The target is hydrogenase maturation factor HypA from Campylobacter.

Target sequence: MHELSIVQNLVSLCEKNAAKENAKEISKIEIKVGRLSGVEPHYLQSAFDVYKAGTICENAELVINLQGIVIECLECGFGGELNENDFTCPKCKSQNLKVTDGEDMYLMRLEMK

Starting antibody Fv, with heavy chain (HC) and light chain (LC) each numbered sequentially: VH: QVQLVQSGAEVKKPGASVKVSCKASGYFFNLHYIHWVRQAPGQGLEWMGRIDPADGDTKYAPRLQDRVTMTRDTSTSTVYMELSSLRSEDTAVYYCARTSIKYPLSYGVWGQGTTVTVSS VL: DVVMTQSPLSLPVTLGQPASISCKSSQSLLHSDGNNYLNWFQQRPGQSPRRLIYKAFILASGVPDRFSGSGSGTDFTLKISRVEAEDVGVYYCMQDLQDPHTFGQGTRLEIK

This is the structural model for those sequences.
Amino acid sequence: MHELSIVQNLVSLCEKNAAKENAKEISKIEIKVGRLSGVEPHYLQSAFDVYKAGTICENAELVINLQGIVIECLECGFGGELNENDFTCPKCKSQNLKVTDGEDMYLMRLEMK
Amino acid sequence: QVQLVQSGAEVKKPGASVKVSCKASGYFFNLHYIHWVRQAPGQGLEWMGRIDPADGDTKYAPRLQDRVTMTRDTSTSTVYMELSSLRSEDTAVYYCARTSIKYPLSYGVWGQGTTVTVSS
Amino acid sequence: DVVMTQSPLSLPVTLGQPASISCKSSQSLLHSDGNNYLNWFQQRPGQSPRRLIYKAFILASGVPDRFSGSGSGTDFTLKISRVEAEDVGVYYCMQDLQDPHTFGQGTRLEIK
Repeated sequence: MHELSIVQNLVSLCEKNAAKENAKEISKIEIKVGRLSGVEPHYLQSAFDVYKAGTICENAELVINLQGIVIECLECGFGGELNENDFTCPKCKSQNLKVTDGEDMYLMRLEMK
Repeated sequence: QVQLVQSGAEVKKPGASVKVSCKASGYFFNLHYIHWVRQAPGQGLEWMGRIDPADGDTKYAPRLQDRVTMTRDTSTSTVYMELSSLRSEDTAVYYCARTSIKYPLSYGVWGQGTTVTVSS
Repeated sequence: DVVMTQSPLSLPVTLGQPASISCKSSQSLLHSDGNNYLNWFQQRPGQSPRRLIYKAFILASGVPDRFSGSGSGTDFTLKISRVEAEDVGVYYCMQDLQDPHTFGQGTRLEIK
């Protein structure tokens, strides 16, 4: 449900960026999808493949890079990905964490013609 | 860069309506709720409601639900909050703020605030 | 509505000393997913609120690590290990477990 709305928003962003660069089509879209974003990659890909027809993205490849939750432990200094949805340090089990990646979805790169 | 930019200050008379805009940039507009929170002078923060920009679904604070309307324009990535039948106690700074829809990451980005003054 | 009660409401602190702010909710904020839906914000004079901590413990991006959160259920604490001049402002707890989202009354931190 939300994946189609996300695809519509993504294509709109592609159109805005293409207009700024005077480009006529998008050839590749690279996005980073954080684990905490709530985006389902399979559904996003399927929705994009259907929606792109007749748009500036019709011939575009969508590259979805999955990003796990990356934390910095403020107790022991561990930096890395969490293996679980339990927000505890993998090394020392502290909950005193800072999330440094994996929270959102980002447009990383567009290739245009 | 993720940003919420609100419309400018408003001065209104009792009984009028005000419509405040919140323009989003630097992120996927449809992934995040937009909430409205107000703060009367010298007072704390009061949640007014939120809108899902993907489909326009809204939830309002029960105290305000008869007077508040939230809408969005996906083509401009803008959310609007309209408060009708204004009273002097509606004088406040009005903030928009975002949260994620599926994993509610709370209020990480706030607009700059819009001062609404209701005076006779 | 979930009532959020902060103490103290005014907190004068000497530079370099620790500070602690309590927040109590009228209902448990512990969700079945194991998280406490309790958040801490800082508001400097004339500015928008700034998120410090979410899910009771997680430090927000760009927030100094002298800030930390603790607690569970109905009792939560924000700690500043060493107060700096830039920490002056009003601190709010807020629950986002249930609609309407509700804030504590605020705690004004000032340097004495």

All structures and binding changes here are computational predictions, not experimental observations.

## Step 1: HC Ser106 to Gly

Q: HC Ser106, in CDR-H3, makes no lasting contact with HypA. What happens when it becomes Gly?

A: The substitution is predicted to strengthen binding and gives the new running best. Gly makes no lasting contact either, and HC Ile101 loses its packing against target His2. The contacts do not explain the gain, though glycine may ease the loop's conformation.

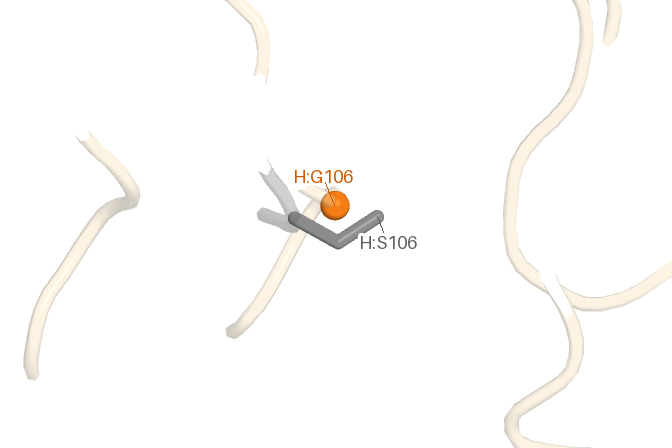
HC Ser106 to Gly, with the old side chain gray and the new orange; target residues, blue in close-ups, are too distant to appear here. Each close-up shows one of several predicted models, with close polar atoms joined by dashes; the text counts only contacts that most of the models share.

## Step 2: LC Leu59 to Tyr

Q: In CDR-L2, LC Leu59 rests against target Leu74 and Lys98 and shares a backbone hydrogen bond with target Leu97. How does Tyr compare?

A: Tyr is expected to reduce affinity, so Leu stays. The new residue cannot be placed reliably, leaving the cause uncertain.

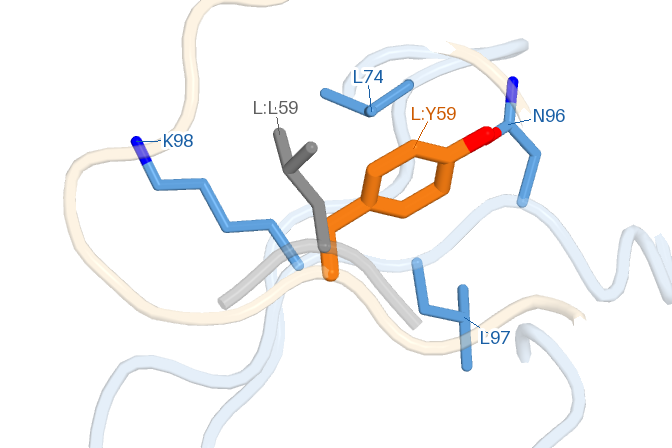
LC Leu59 to Tyr, beside target Leu74, Leu97 and Lys98.

## Step 3: HC Tyr103 to Phe

Q: HC Tyr103, in CDR-H3, lies against Leu36 in a target loop. What does removing its hydroxyl do?

A: Predicted binding is about the same, and the running best keeps Tyr. Phe touches target Leu36 and Gly38, suggesting that the ring matters more than the hydroxyl.

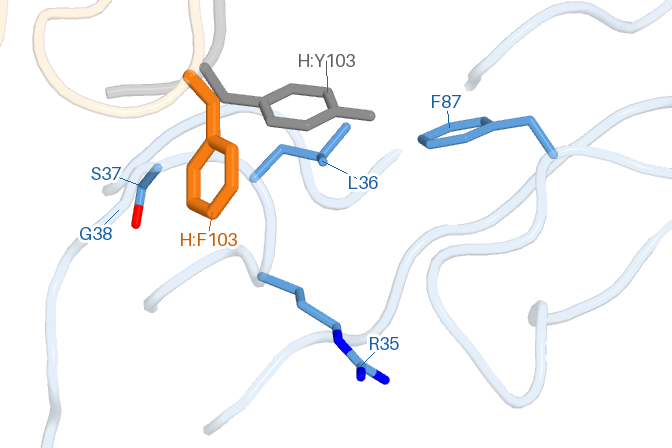
HC Tyr103 to Phe, with target Leu36, Gly38 and Phe87.

## Step 4: LC Tyr54 to Trp

Q: The framework residue LC Tyr54 hydrogen-bonds to target Glu103. What if it becomes Trp?

A: This is expected to enhance affinity and is carried forward. Trp gives up the hydrogen bond and packs against target Phe87 and Val99. Covering these hydrophobic residues with a broad ring probably outweighs the lost polar contact.

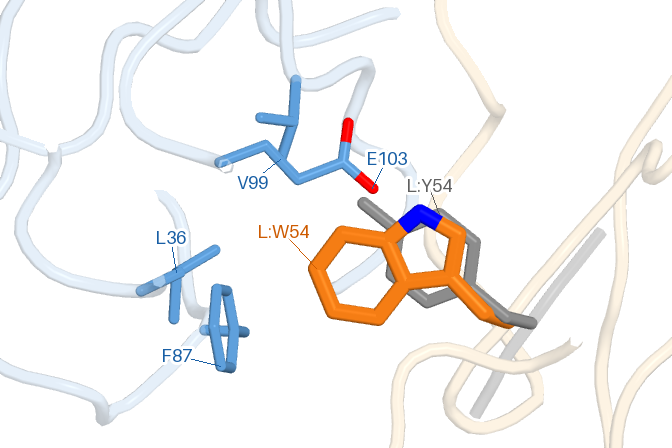
LC Tyr54 to Trp, among target Leu36, Phe87, Val99 and Glu103.

## Step 5: HC Gly108 to Ser

Q: HC Gly108, in CDR-H3, has no persistent target contact. What is the effect of Ser?

A: Ser is predicted to be helpful and joins the running best. It only grazes target Glu103, while HC Ile101 regains its contact with target His2. The benefit may come indirectly, through the loop's shape.

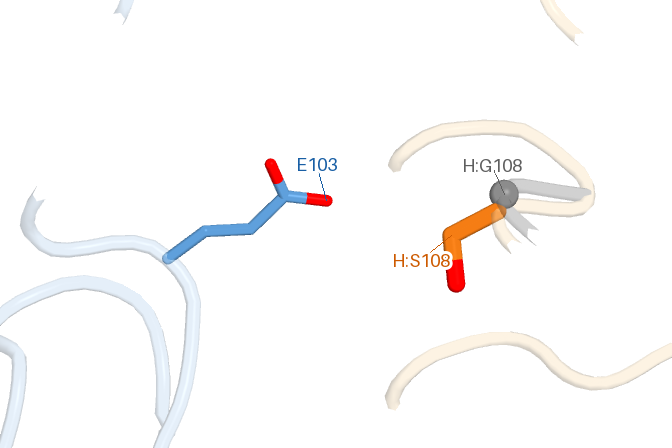
HC Gly108 to Ser, near target Glu103.

## Step 6: HC Leu31 to Phe

Q: HC Leu31, in CDR-H1, nestles against target Ile6, Val39 and Met105. How does Phe fare there?

A: It is predicted to weaken binding greatly, and Leu remains. Phe keeps those partners and adds target Ser37 and Asp104, while LC Trp54 reaches target Leu36 and LC Lys55 reaches target Phe87. More contact need not mean a better fit: the ring may crowd the site's polar edge.

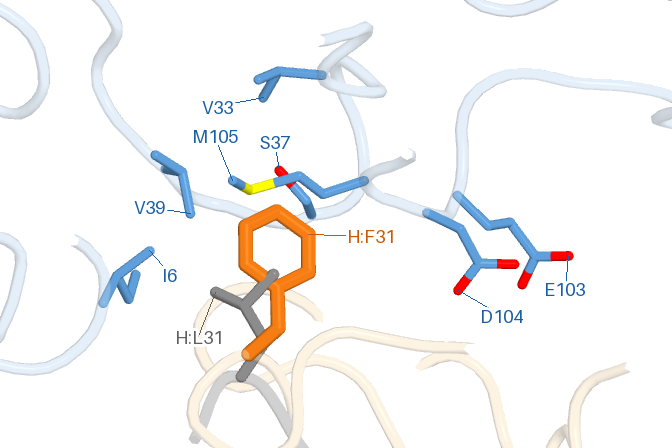
HC Leu31 to Phe, with target Ile6, Ser37, Val39, Asp104 and Met105.

## Step 7: HC Ser108 to Ile

Q: HC Ser108 lightly brushes target Glu103. What changes with Ile?

A: Affinity is expected to fall, so Ser is retained. Ile finds no stable partner on HypA, although LC Lys55 gains contact with target Phe87. Since Ser outranks both Gly and Ile, this position may prefer a small polar side chain.

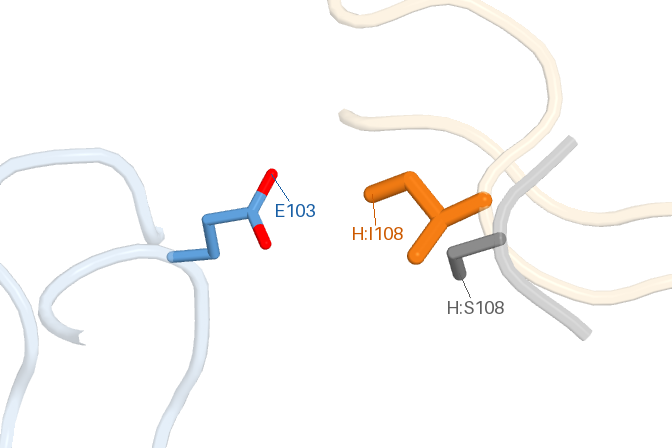
HC Ser108 to Ile, near target Glu103.

## Step 8: LC Lys55 to Ile

Q: In the running best, LC Lys55 of CDR-L2 has no consistent contact with HypA. What does Ile do here?

A: Ile is predicted to strengthen binding and is kept. It settles against target Phe87, whose ring probably suits a hydrophobic neighbor better than a charged one. LC Phe57 also reaches that ring, LC Trp54 meets target Leu36, and HC Asn30 meets target Asn9. Meanwhile, HC Leu31 loses target Met105 and LC Leu59 loses target Leu74.

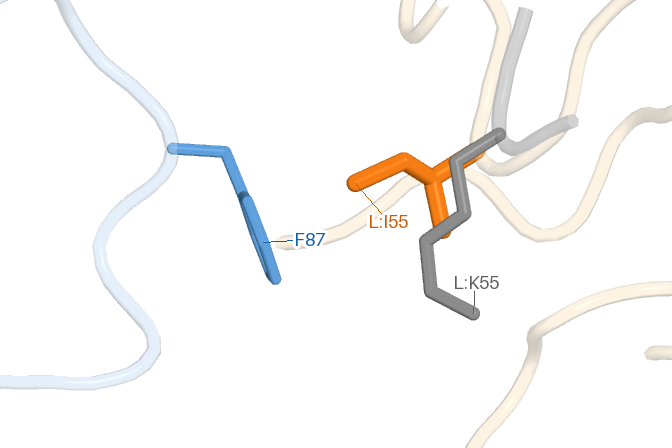
LC Lys55 to Ile, beside target Phe87.

## Step 9: HC Leu31 to Phe

Q: HC Leu31 now touches target Ile6 and Val39. How does Phe compare in this background?

A: The substitution is predicted to be harmful again, though less severely, and Leu stays. Phe keeps both contacts and adds target Ser37 and Gly38, and HC Lys102 gains a hydrogen bond to that glycine's backbone. Both results suggest that the ring fits this site poorly.

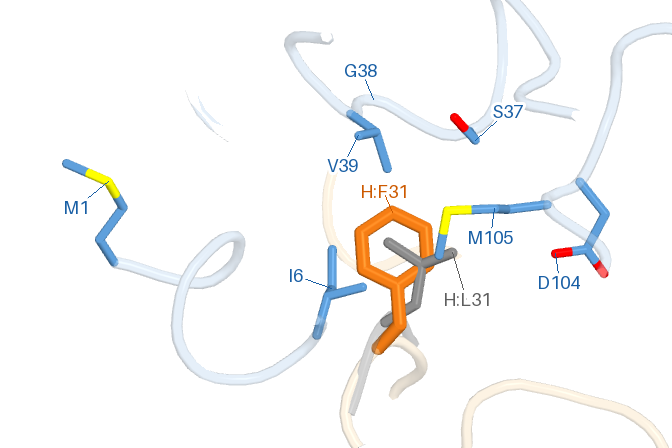
HC Leu31 to Phe, with target Ile6, Ser37, Gly38 and Val39.

## Step 10: HC His32 to Lys and HC Thr99 to Ser

Q: HC His32, in CDR-H1, just reaches target Asp104, while HC Thr99, in CDR-H3, holds no regular target contact. What happens when they become Lys and Ser, respectively?

A: Together they are expected to enhance affinity, and both enter the running best. Lys forms a salt bridge with target Asp104 and a hydrogen bond to the backbone of target Glu103, while Ser has no lasting contact. HC Tyr103 loses a contact with target Gly38, as does LC Trp54 with target Leu36. Charge pairing is a plausible reason for the gain, but the two substitutions' effects cannot be separated.

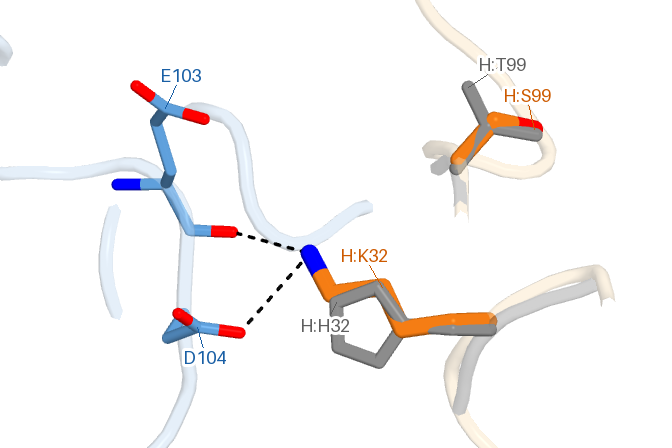
HC His32 to Lys and HC Thr99 to Ser, with target Glu103 and Asp104.

## Step 11: HC Tyr103 to Trp

Q: HC Tyr103 still leans on target Leu36. What follows from changing it to Trp?

A: A large loss of affinity is predicted, so Tyr remains. Trp holds no stable contact, HC Leu105 loses target Leu36 and Glu103, and LC Trp54 loses target Phe87. New contacts appear from HC Pro104 and LC Trp54 to target Leu36, and from the HC Ala54 backbone to target Ser5. Given that Phe is tolerated, the larger ring probably disturbs the surrounding packing.

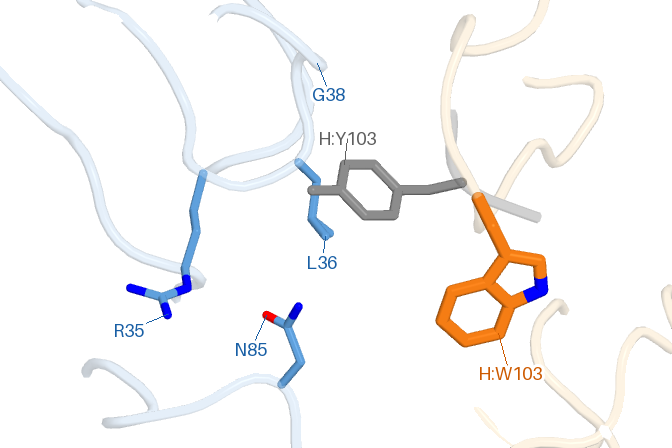
HC Tyr103 to Trp, near target Arg35, Leu36, Gly38 and Asn85.

## Step 12: HC Arg98 to Lys and LC Ile58 to Ser

Q: HC Arg98, in CDR-H3, forms a salt bridge with target Asp104, and LC Ile58, in CDR-L2, sits against target Phe87, Leu97 and Val99. How do Lys and Ser fare in their places?

A: The pair is predicted to weaken binding sharply, and neither is kept. Lys preserves the salt bridge, but Ser only skims target Phe87 and Leu97. LC Phe57 also loses target Phe87, and HC Phe28 loses target Asn9. Lost hydrophobic packing is a likely cause, although neither substitution is tested alone.

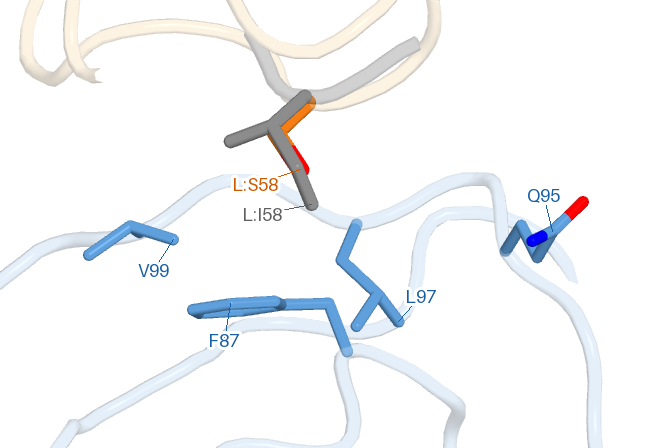
LC Ile58 to Ser, with target Phe87, Gln95, Leu97 and Val99.

## Step 13: LC Trp54 to Ser

Q: LC Trp54 lies against target Phe87 and Val99. What if it becomes Ser?

A: Ser is expected to reduce affinity, so Trp stays. It makes no sustained contact, supporting the idea that this position needs a large side chain to reach the hydrophobic patch.

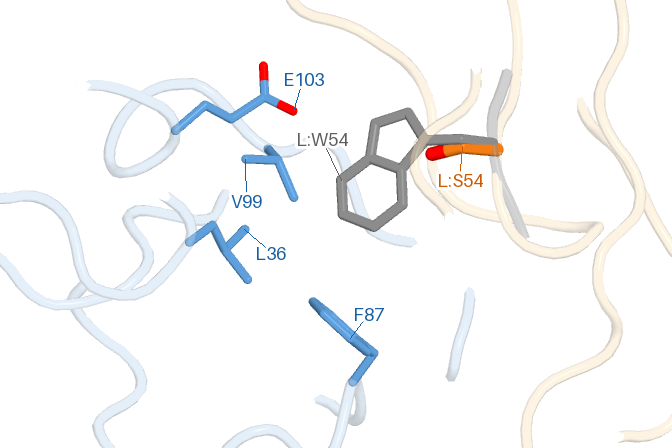
LC Trp54 to Ser, with target Leu36, Phe87, Val99 and Glu103.

## Step 14: HC Phe28 to Leu

Q: HC Phe28, in CDR-H1, touches Asn9, Leu10 and Leu13 on a target helix and Met105, Tyr106 and Leu107 on a target strand. How does Leu compare?

A: Leu is predicted to be harmless but no real improvement, and Phe is retained. It keeps only target Asn9, Leu10 and Met105. HC Leu31 loses target Val39, while the HC Ser75 backbone gains a hydrogen bond to target Lys16. A smaller hydrophobic residue may supply the packing that matters most.

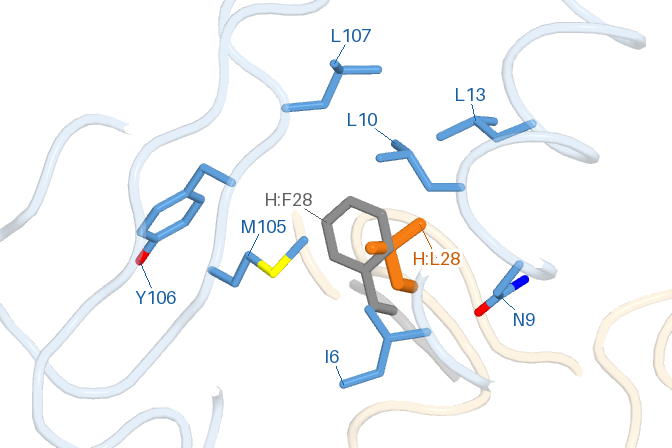
HC Phe28 to Leu, with target Asn9, Leu10, Leu13, Met105, Tyr106 and Leu107.

## Step 15: LC Phe57 to Tyr

Q: LC Phe57, in CDR-L2, contacts target Phe87 and Gln95. What does adding a hydroxyl do?

A: Expected affinity is essentially unchanged, and the running best keeps Phe. Tyr touches only target Gln95, so this position's contact with target Phe87 may be dispensable.

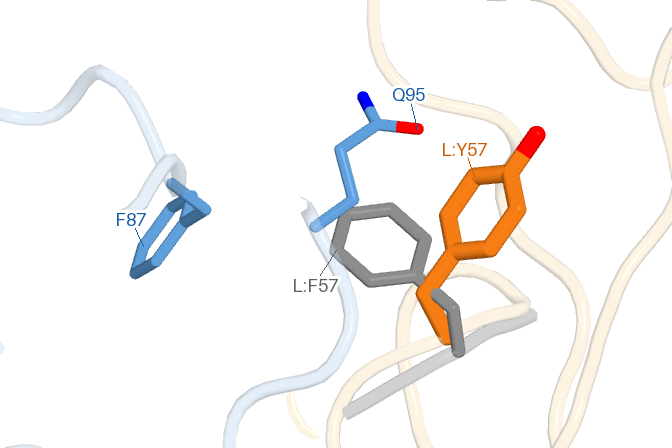
LC Phe57 to Tyr, beside target Phe87 and Gln95.

## What HypA wants from a binder

The best design overall comes from step 10 and is predicted to bind much more strongly than the start. It carries HC His32 to Lys, Thr99 to Ser, Ser106 to Gly and Gly108 to Ser, plus LC Tyr54 to Trp and Lys55 to Ile.

Final sequence: VH: QVQLVQSGAEVKKPGASVKVSCKASGYFFNLKYIHWVRQAPGQGLEWMGRIDPADGDTKYAPRLQDRVTMTRDTSTSTVYMELSSLRSEDTAVYYCARSSIKYPLGYSVWGQGTTVTVSS VL: DVVMTQSPLSLPVTLGQPASISCKSSQSLLHSDGNNYLNWFQQRPGQSPRRLIWIAFILASGVPDRFSGSGSGTDFTLKISRVEAEDVGVYYCMQDLQDPHTFGQGTRLEIK

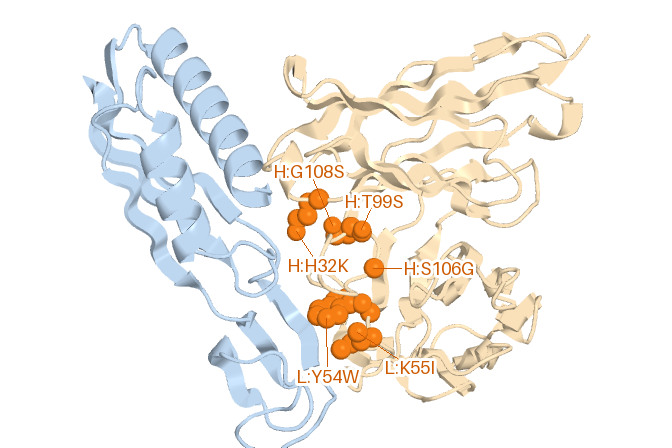
The final complex, with HypA pale blue, the antibody pale orange and side chains that differ from the start as orange spheres.

The predictions favor hydrophobic cover for target Phe87, Leu97 and Val99, supplied by LC Trp54, Ile55 and Ile58, with LC Leu59 and Ser61 bonding to the target strand backbone to backbone. The best model also meets the acidic target loop with positive charge: HC Lys32 and Arg98 pair with target Asp104, and LC Arg51 with target Glu103.

Elsewhere, the predictions favor Phe or Leu at HC 28, Leu at HC 31, Tyr or Phe at HC 103, Gly at HC 106 and Ser at HC 108. They argue against extra bulk at HC 31, 103 and 108 and at LC 59, and against small polar residues at LC 54 and probably LC 58.